# Redesigning a nanobody against a PilN domain protein

The target is a PilN domain-containing protein from Enterobacterales, represented here by 67 residues that may be a single domain of it.

Target sequence: MWLTALDSDATNGLRLRGLSRSPAAITQFERRLAGMPALPRLRLAEVTQRDDGLYSFHLAAQWGRDG

The binder is a nanobody of 120 residues, numbered sequentially along the chain rather than by an antibody scheme.

Starting nanobody: QVKLQQSGGGLVQPGGSLRLSCAASESVSNILAMGWYRQAPGNQRELVATIIHGGGTYYADSVKGRFTISRDNAKNTVYLQMNNLEPGDTAVYYCNLVAVTPPAQLYEYWGQGTQVTVSS

Backbone model:
Amino acid sequence: MWLTALDSDATNGLRLRGLSRSPAAITQFERRLAGMPALPRLRLAEVTQRDDGLYSFHLAAQWGRDG
Amino acid sequence: QVKLQQSGGGLVQPGGSLRLSCAASESVSNILAMGWYRQAPGNQRELVATIIHGGGTYYADSVKGRFTISRDNAKNTVYLQMNNLEPGDTAVYYCNLVAVTPPAQLYEYWGQGTQVTVSS
């Protein structure tokens, strides 16, 4: 698994994009991020399997969410 | 290894202001967030403020409108401006940095802590 992009969205959110050979690795990464309270709540927004069999994934979060 | 060096704490009267600083000892690529936690005696450590990649900020409800987090021009230094301080803000304040390195390794770094005391 490797990250391909780190950026923010238009609402001051955090986005991580990457590729993985395994969906399980993506889930483990999401769990590790969730254990870091300094980060916004990152959720798996999209997973797409490419023609080469790799999984393209997108984790996205947003600060300032109404309670 | 990256070290976070904190400065700026101290003793201040209620209503006063302090500015905390936290500098990384070297450049850190792919910083996800830098932030401030605090821990008062007998309490759990709580998140105070975070600034994320791209500049987005988060504040705990207890400090909104009084504290401002900011980051120096890509120098891996984060600041916490604390205004209108109250006795309930008394705590040890810790700087935190979360980074990712290729291929996808997460790292978390902590500062040594700095005491802030708000007392008459």
């Amino acid at each position: 698994m490797w990250l391909t992009a780190l950026d923010s969205d238009a609402t001051n959110g955090l986005r991580l994009r990457g590729l993985s050979r395994s969906p399980a690795a993506i889930t483990q990464f999401e769990r590790r991020l969730a254990g870091m309270p300094a980060l916004p709540r990152l959720r798996l927004a999209e997973v797409t399997q490419r023609d080469d069999g790799l999984y393209s994934f997108h984790l996205a979060a947003q600060w300032g969410r109404d309670g | 290894q990256v070290k976070l060096q904190q400065s700026g704490g101290g003793l201040v009267q209620p209503g006063g202001s302090l500015r905390l600083s936290c500098a990384a000892s070297e450049s850190v690529s792919n910083i996800l967030a830098m932030g401030w936690y605090r821990q008062a005696p007998g309490n759990q450590r709580e998140l105070v403020a975070t600034i994320i990649h791209g500049g987005g900020t988060y504040y705990a409800d207890s400090v909104k409108g009084r504290f401002t987090i900011s980051r120096d021009n890509a120098k891996n230094t984060v600041y916490l401006q604390m205004n209108n301080l109250e006795p309930g803000d008394t705590a040890v304040y810790y700087c935190n940095l979360v980074a990712v390195t290729p291929p996808a390794q997460l790292y978390e770094y902590w500062g040594q802590g700095t005491q802030v005391t708000v007392s008459s």

The site on the target is largely hydrophobic. It spans an N-terminal stretch (M1, W2, L3 and L6), a helix face (F29, R32 and L33), the following loop (M36 to P40), and W63 near the C terminus. At the start, the nanobody's CDR1 meets target L6 and L39, CDR2 reaches from L6 to W63, and CDR3 covers the N terminus and the helix.

All structures and effects on binding here are computed, not measured. Each mutant is built on and compared with the template, meaning the best design up to that point.

## G to W at position 54

Replacing G with W at position 54 is predicted to impair binding. This CDR2 glycine only grazes target S8, and with tryptophan there the nanobody cannot be placed reliably. The turn may need glycine's flexibility or lack room for a large ring.

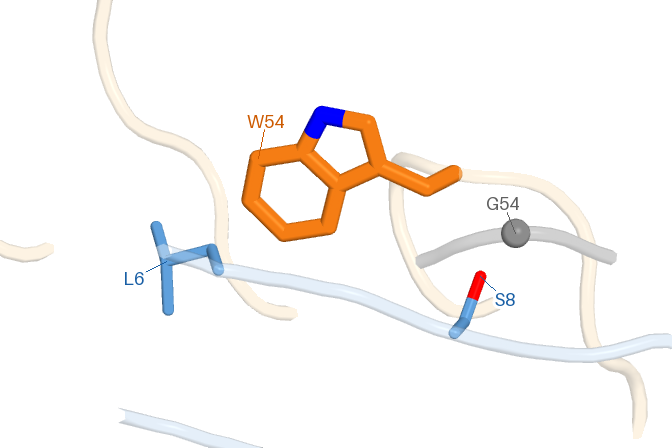
G to W at position 54 near target L6 and S8, with the old side chain in gray, the new one in orange and target residues in blue. In every panel, a dashed line is a polar contact in that particular model; the text follows the consensus of the predictions, so the two can differ.

## I to V at position 31, L to Y at position 32

Computed binding goes down sharply with I to V at position 31 and L to Y at position 32. In the template, I31 just brushes target L6, while L32 rests against both L6 and L39. The mutant has no trustworthy binding pose. Tyrosine may be too large and polar for that spot, though the two mutations cannot be separated.

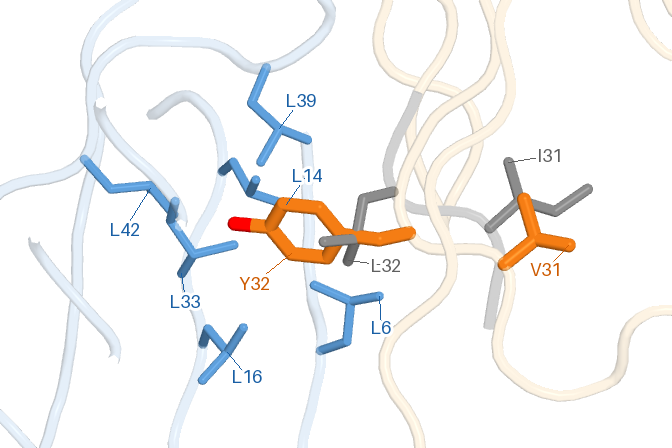
I to V at position 31 and L to Y at position 32, with target L6, L14, L16, L33, L39 and L42.

## T to F at position 57, A to S at position 104

Together, T to F at position 57 and A to S at position 104 are predicted to impair binding. T57 in CDR2 skims target W63, and A104 in CDR3 touches M1. Either added bulk at the former or a hydroxyl beside greasy M1 could be responsible, but the modelled complex is too uncertain to say.

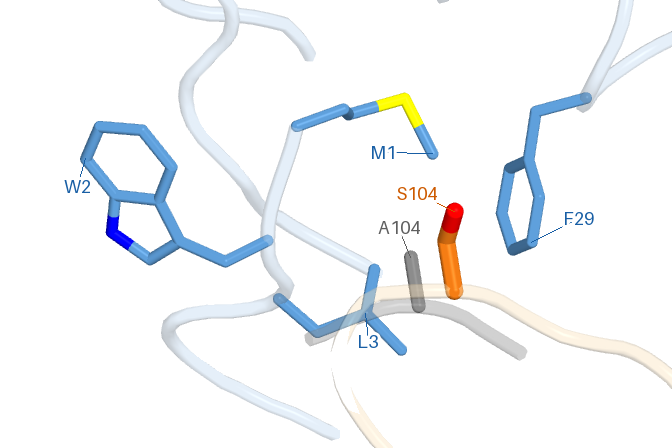
A to S at position 104, with target M1, W2, L3 and F29.

## L to V at position 32, G to A at position 54

With L to V at position 32 and G to A at position 54, computed binding goes down steeply. No dependable pose emerges. Valine may be too short to bridge target L6 and L39 as leucine does, and even a methyl group may disturb the turn near target S8.

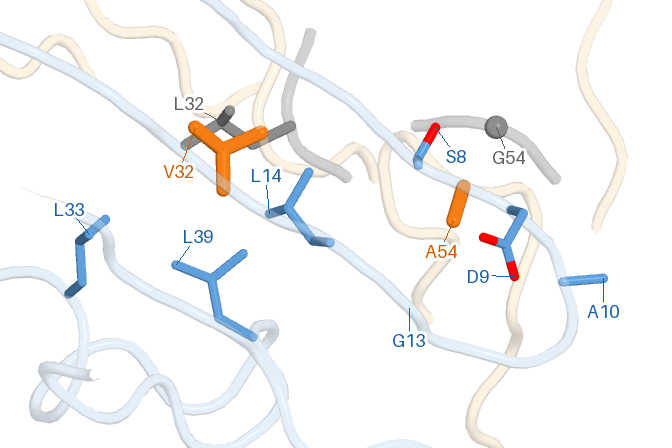
L to V at position 32 and G to A at position 54, with target S8, D9, A10, G13, L14, L33 and L39.

## N to H at position 30, L to I at position 32

Pairing N to H at position 30 with L to I at position 32 is predicted to impair binding. N30 has only a glancing contact with target L6, and the mutant's placement is again uncertain. Isoleucine matches leucine in size but branches closer to the backbone, so shape may matter between target L6 and L39. That is tentative, because L32 is never changed alone.

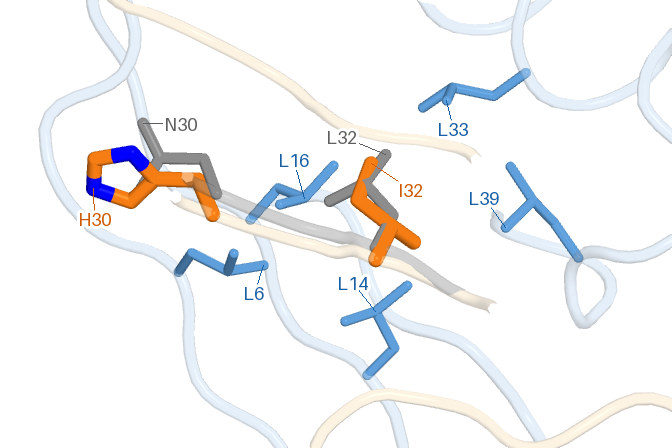
N to H at position 30 and L to I at position 32, with target L6, L14, L16, L33 and L39.

## T to Y at position 57

On its own, T to Y at position 57 makes computed binding go down. Threonine's faint contact with target W63 does little to explain this, and the mutant yields no reliable pose. Perhaps threonine helps hold CDR2 in shape.

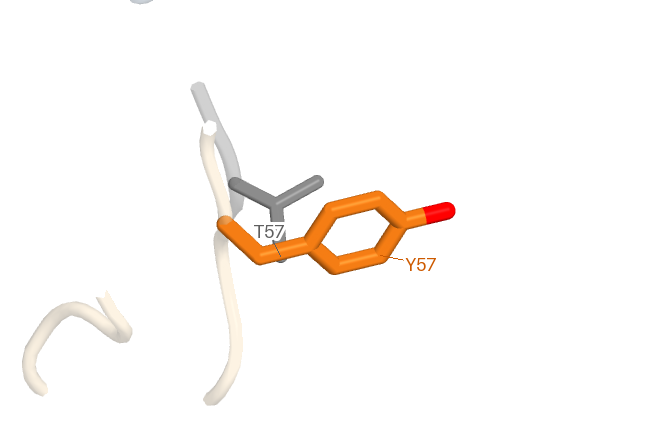
T to Y at position 57, with no target residue close enough to be drawn.

## P to V at position 103

Changing P to V at position 103 is predicted to improve binding. The proline lay against target W2 and made a backbone hydrogen bond with L3, whereas valine only brushes M1 and W2.

The gains are next door. Nanobody P102 takes over the backbone bond to L3, A104 reaches L3, and V100 meets F29, although I52 loses target G13. Removing a rigid proline probably lets CDR3 settle more snugly. This mutant becomes the template.

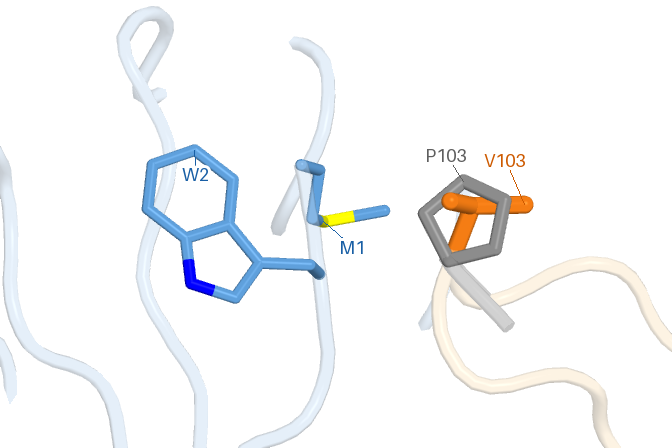
P to V at position 103, with target M1 and W2.

## A to V at position 104

Computed binding goes down with A to V at position 104. Alanine now nestles among target M1, L3 and F29, and valine keeps these neighbors while adding W2. The contacts show no obvious fault, but the space may suit only a small side chain.

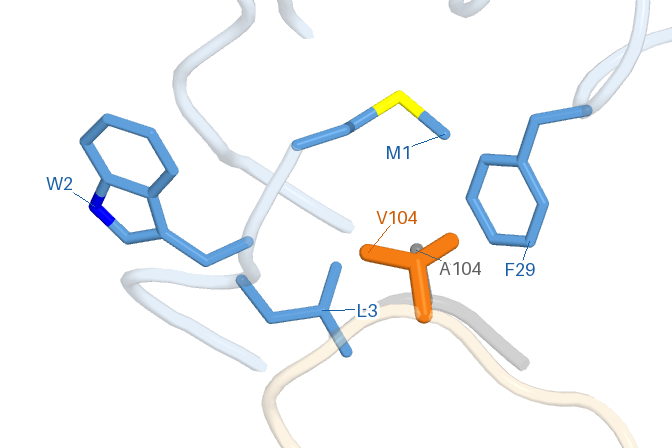
A to V at position 104, with target M1, W2, L3 and F29.

## I to T at position 52

The mutant with I to T at position 52 is predicted to bind less well. Isoleucine in CDR2 spans target P40 and W63, while threonine keeps W63 and trades P40 for G13. Nanobody L47 and T50 pick up P40, and L32 gains L14, but A33 loses target A38 and H53 loses L6 and D7. A smaller, more polar residue seems to seat CDR2 less well.

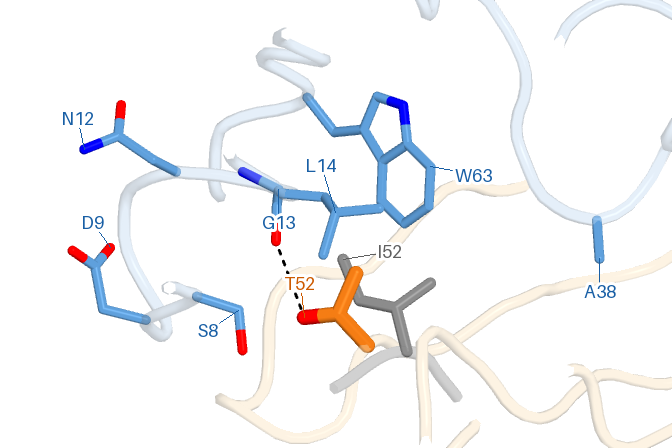
I to T at position 52, with target S8, D9, N12, G13, L14, A38 and W63.

## L to Y at position 106

Swapping L to Y at position 106 is predicted to impair binding. This CDR3 leucine covers F29, R32, L33 and M36 on and just beyond the target helix, and its backbone hydrogen-bonds to R32. Tyrosine bonds to R32 through its side chain instead and loses F29, while nanobody L47 gains target P37. The flat ring probably fits the helix face less well than leucine.

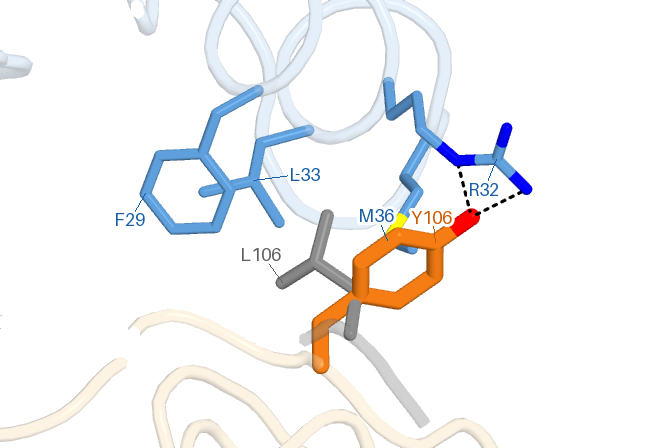
L to Y at position 106, with target F29, R32, L33 and M36.

## V to R at position 103, Q to R at position 105

V to R at position 103 with Q to R at position 105 leaves computed binding about level. R103 skims target M1 and W2 just as valine did. Q105 grazed target R32, and R105 has no lasting contact. Both side chains probably face mostly solvent, where charge is easily accommodated. Neither mutation is carried forward from this mutant.

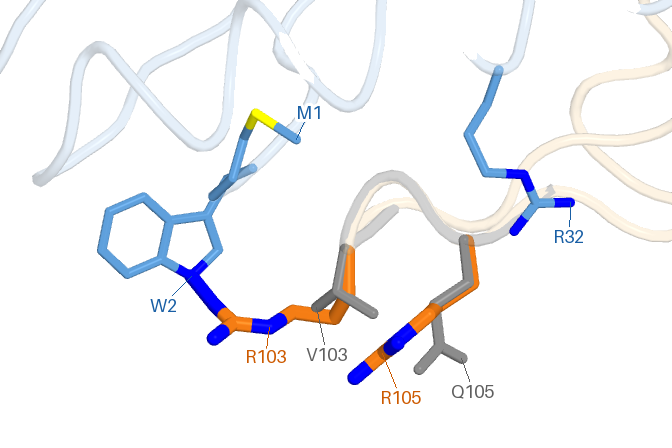
V to R at position 103 and Q to R at position 105, with target M1, W2 and R32.

## A to V at position 33, T to I at position 57

Computed binding goes down for A to V at position 33 combined with T to I at position 57. Valine in CDR1 adds target L39 to alanine's contact with A38, and residue 57 now grazes N12 instead of W63.

Nanobody L32 gains target L14 and H53 gains a backbone hydrogen bond to S8. However, T50 loses both its contact and its hydrogen bond with target A38, and I52 loses P40. The extra bulk may push CDR2 off the target loop.

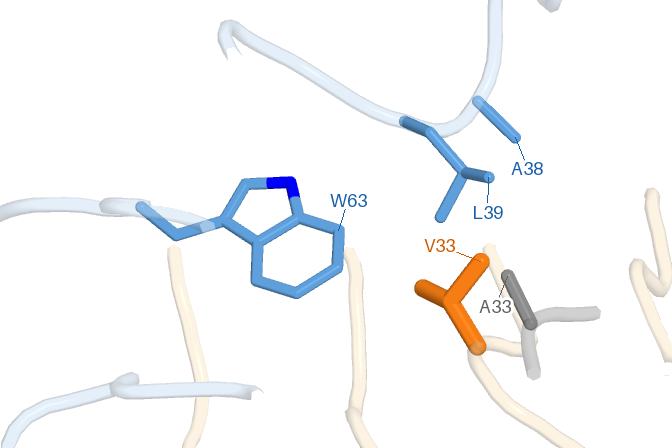
A to V at position 33, with target A38, L39 and W63.

## V to D at position 98, L to Y at position 106

V to D at position 98 plus L to Y at position 106 is predicted to impair binding severely. Aspartate keeps valine's contact with target M36 and adds a hydrogen bond to the A38 backbone, while Y106 loses F29 and R32. Nanobody L32 and A33 gain hydrophobic contacts, but I52 loses target P40.

The drop exceeds that of the tyrosine alone, which implicates aspartate. Its hydrogen bond probably cannot repay the cost of burying a charge.

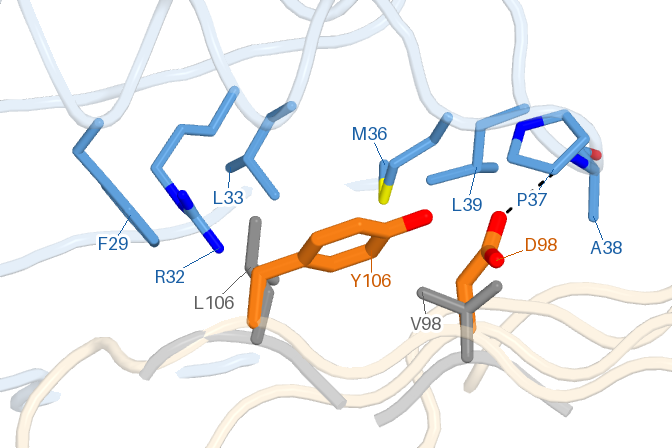
V to D at position 98 and L to Y at position 106, with target F29, R32, L33, M36, P37, A38 and L39.

## I to V at position 52, L to Y at position 106

Combining I to V at position 52 with L to Y at position 106 makes computed binding go down. The shorter valine keeps target W63 but misses P40, and tyrosine again misses F29 and lacks leucine's backbone bond to R32. Since the tyrosine is unfavorable alone, valine's share is unclear.

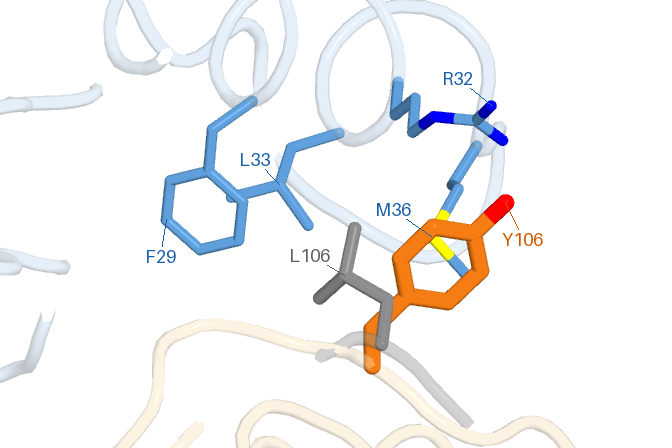
L to Y at position 106, with target F29, R32, L33 and M36.

## Y to R at position 58, P to T at position 102

Y to R at position 58 and P to T at position 102 together are predicted to improve binding. Arginine in CDR2 lies against target W63 as tyrosine did, threonine preserves the backbone bond to L3, and nanobody H53 gains a hydrogen bond to S8.

Arginine's charged group can pair favorably with a tryptophan ring, and threonine may relax CDR3, but neither is tested alone. Both mutations enter the template.

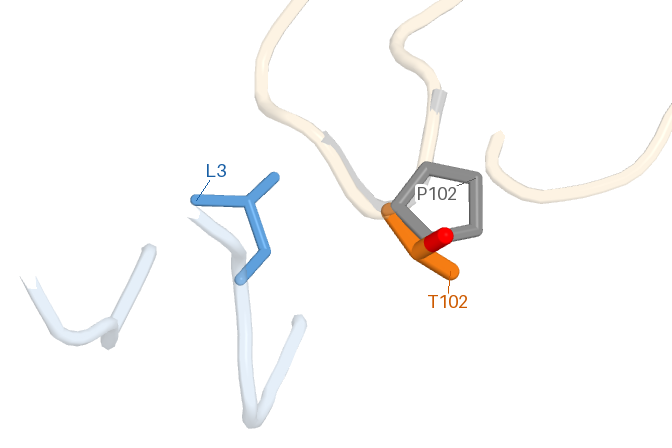
P to T at position 102, with target L3.

## N to V at position 96, Q to R at position 105

Computed binding goes up with N to V at position 96 and Q to R at position 105. N96 in CDR3 only grazed target A38, whereas valine sits against P37. Nanobody Y37 and V98 also close in on P37, and Y37 regains a hydrogen bond to the A38 backbone, though H53 loses its bond to S8.

Residue 105 has no stable target contact before or after. A hydrophobic cluster around P37 is therefore the likelier explanation, although valine is not tested alone. Both mutations are kept.

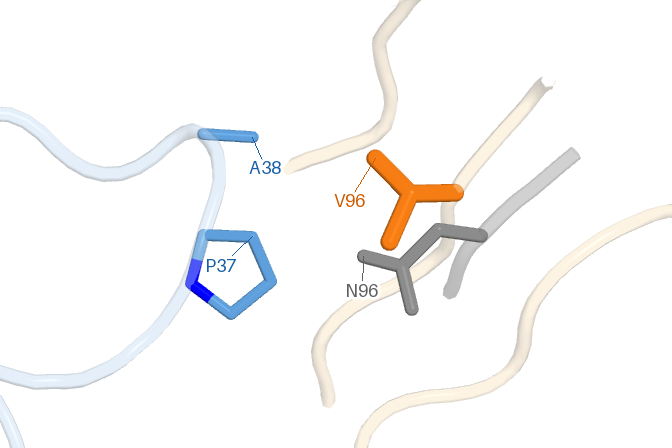
N to V at position 96, with target P37 and A38.

## The resulting design

The best design carries N to V at position 96, P to T at position 102, P to V at position 103, Q to R at position 105 and Y to R at position 58. It is predicted to bind far better than the starting nanobody, with a confidently modelled interface.

Final nanobody: QVKLQQSGGGLVQPGGSLRLSCAASESVSNILAMGWYRQAPGNQRELVATIIHGGGTRYADSVKGRFTISRDNAKNTVYLQMNNLEPGDTAVYYCVLVAVTTVARLYEYWGQGTQVTVSS

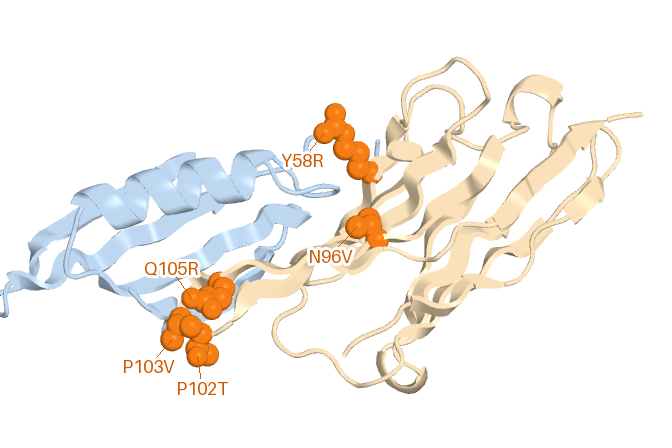
The whole final complex, with the target in pale blue, the binder in pale orange and side chains that differ from the start as orange spheres.

## What this target wants

The predictions favor hydrophobic side chains of modest size around the target's M36 to L39 loop. Nanobody V96 and V98 meet target P37, backed by E108 and W110, while Y37 and T50 hydrogen-bond to the A38 backbone.

On the target helix, the favored residue is leucine at position 106. The target's N terminus suits a small A104 and a backbone bond from position 102 to L3, with V100 against L3 and F29. Designs without the prolines at 102 and 103 fare better, and positions 103 and 105 appear to tolerate charge. Elsewhere, the preferred designs keep L32 between target L6 and L39, and I52 across P40 and W63, with R58 also on W63.

The predictions argue against a charge at position 98, tyrosine at 57 or 106, valine at 104, threonine at 52 and tryptophan at 54. Changes at 32 and 33 also look risky, though they are seen only in pairs. Against this target, fit appears to matter more than simply adding contacts.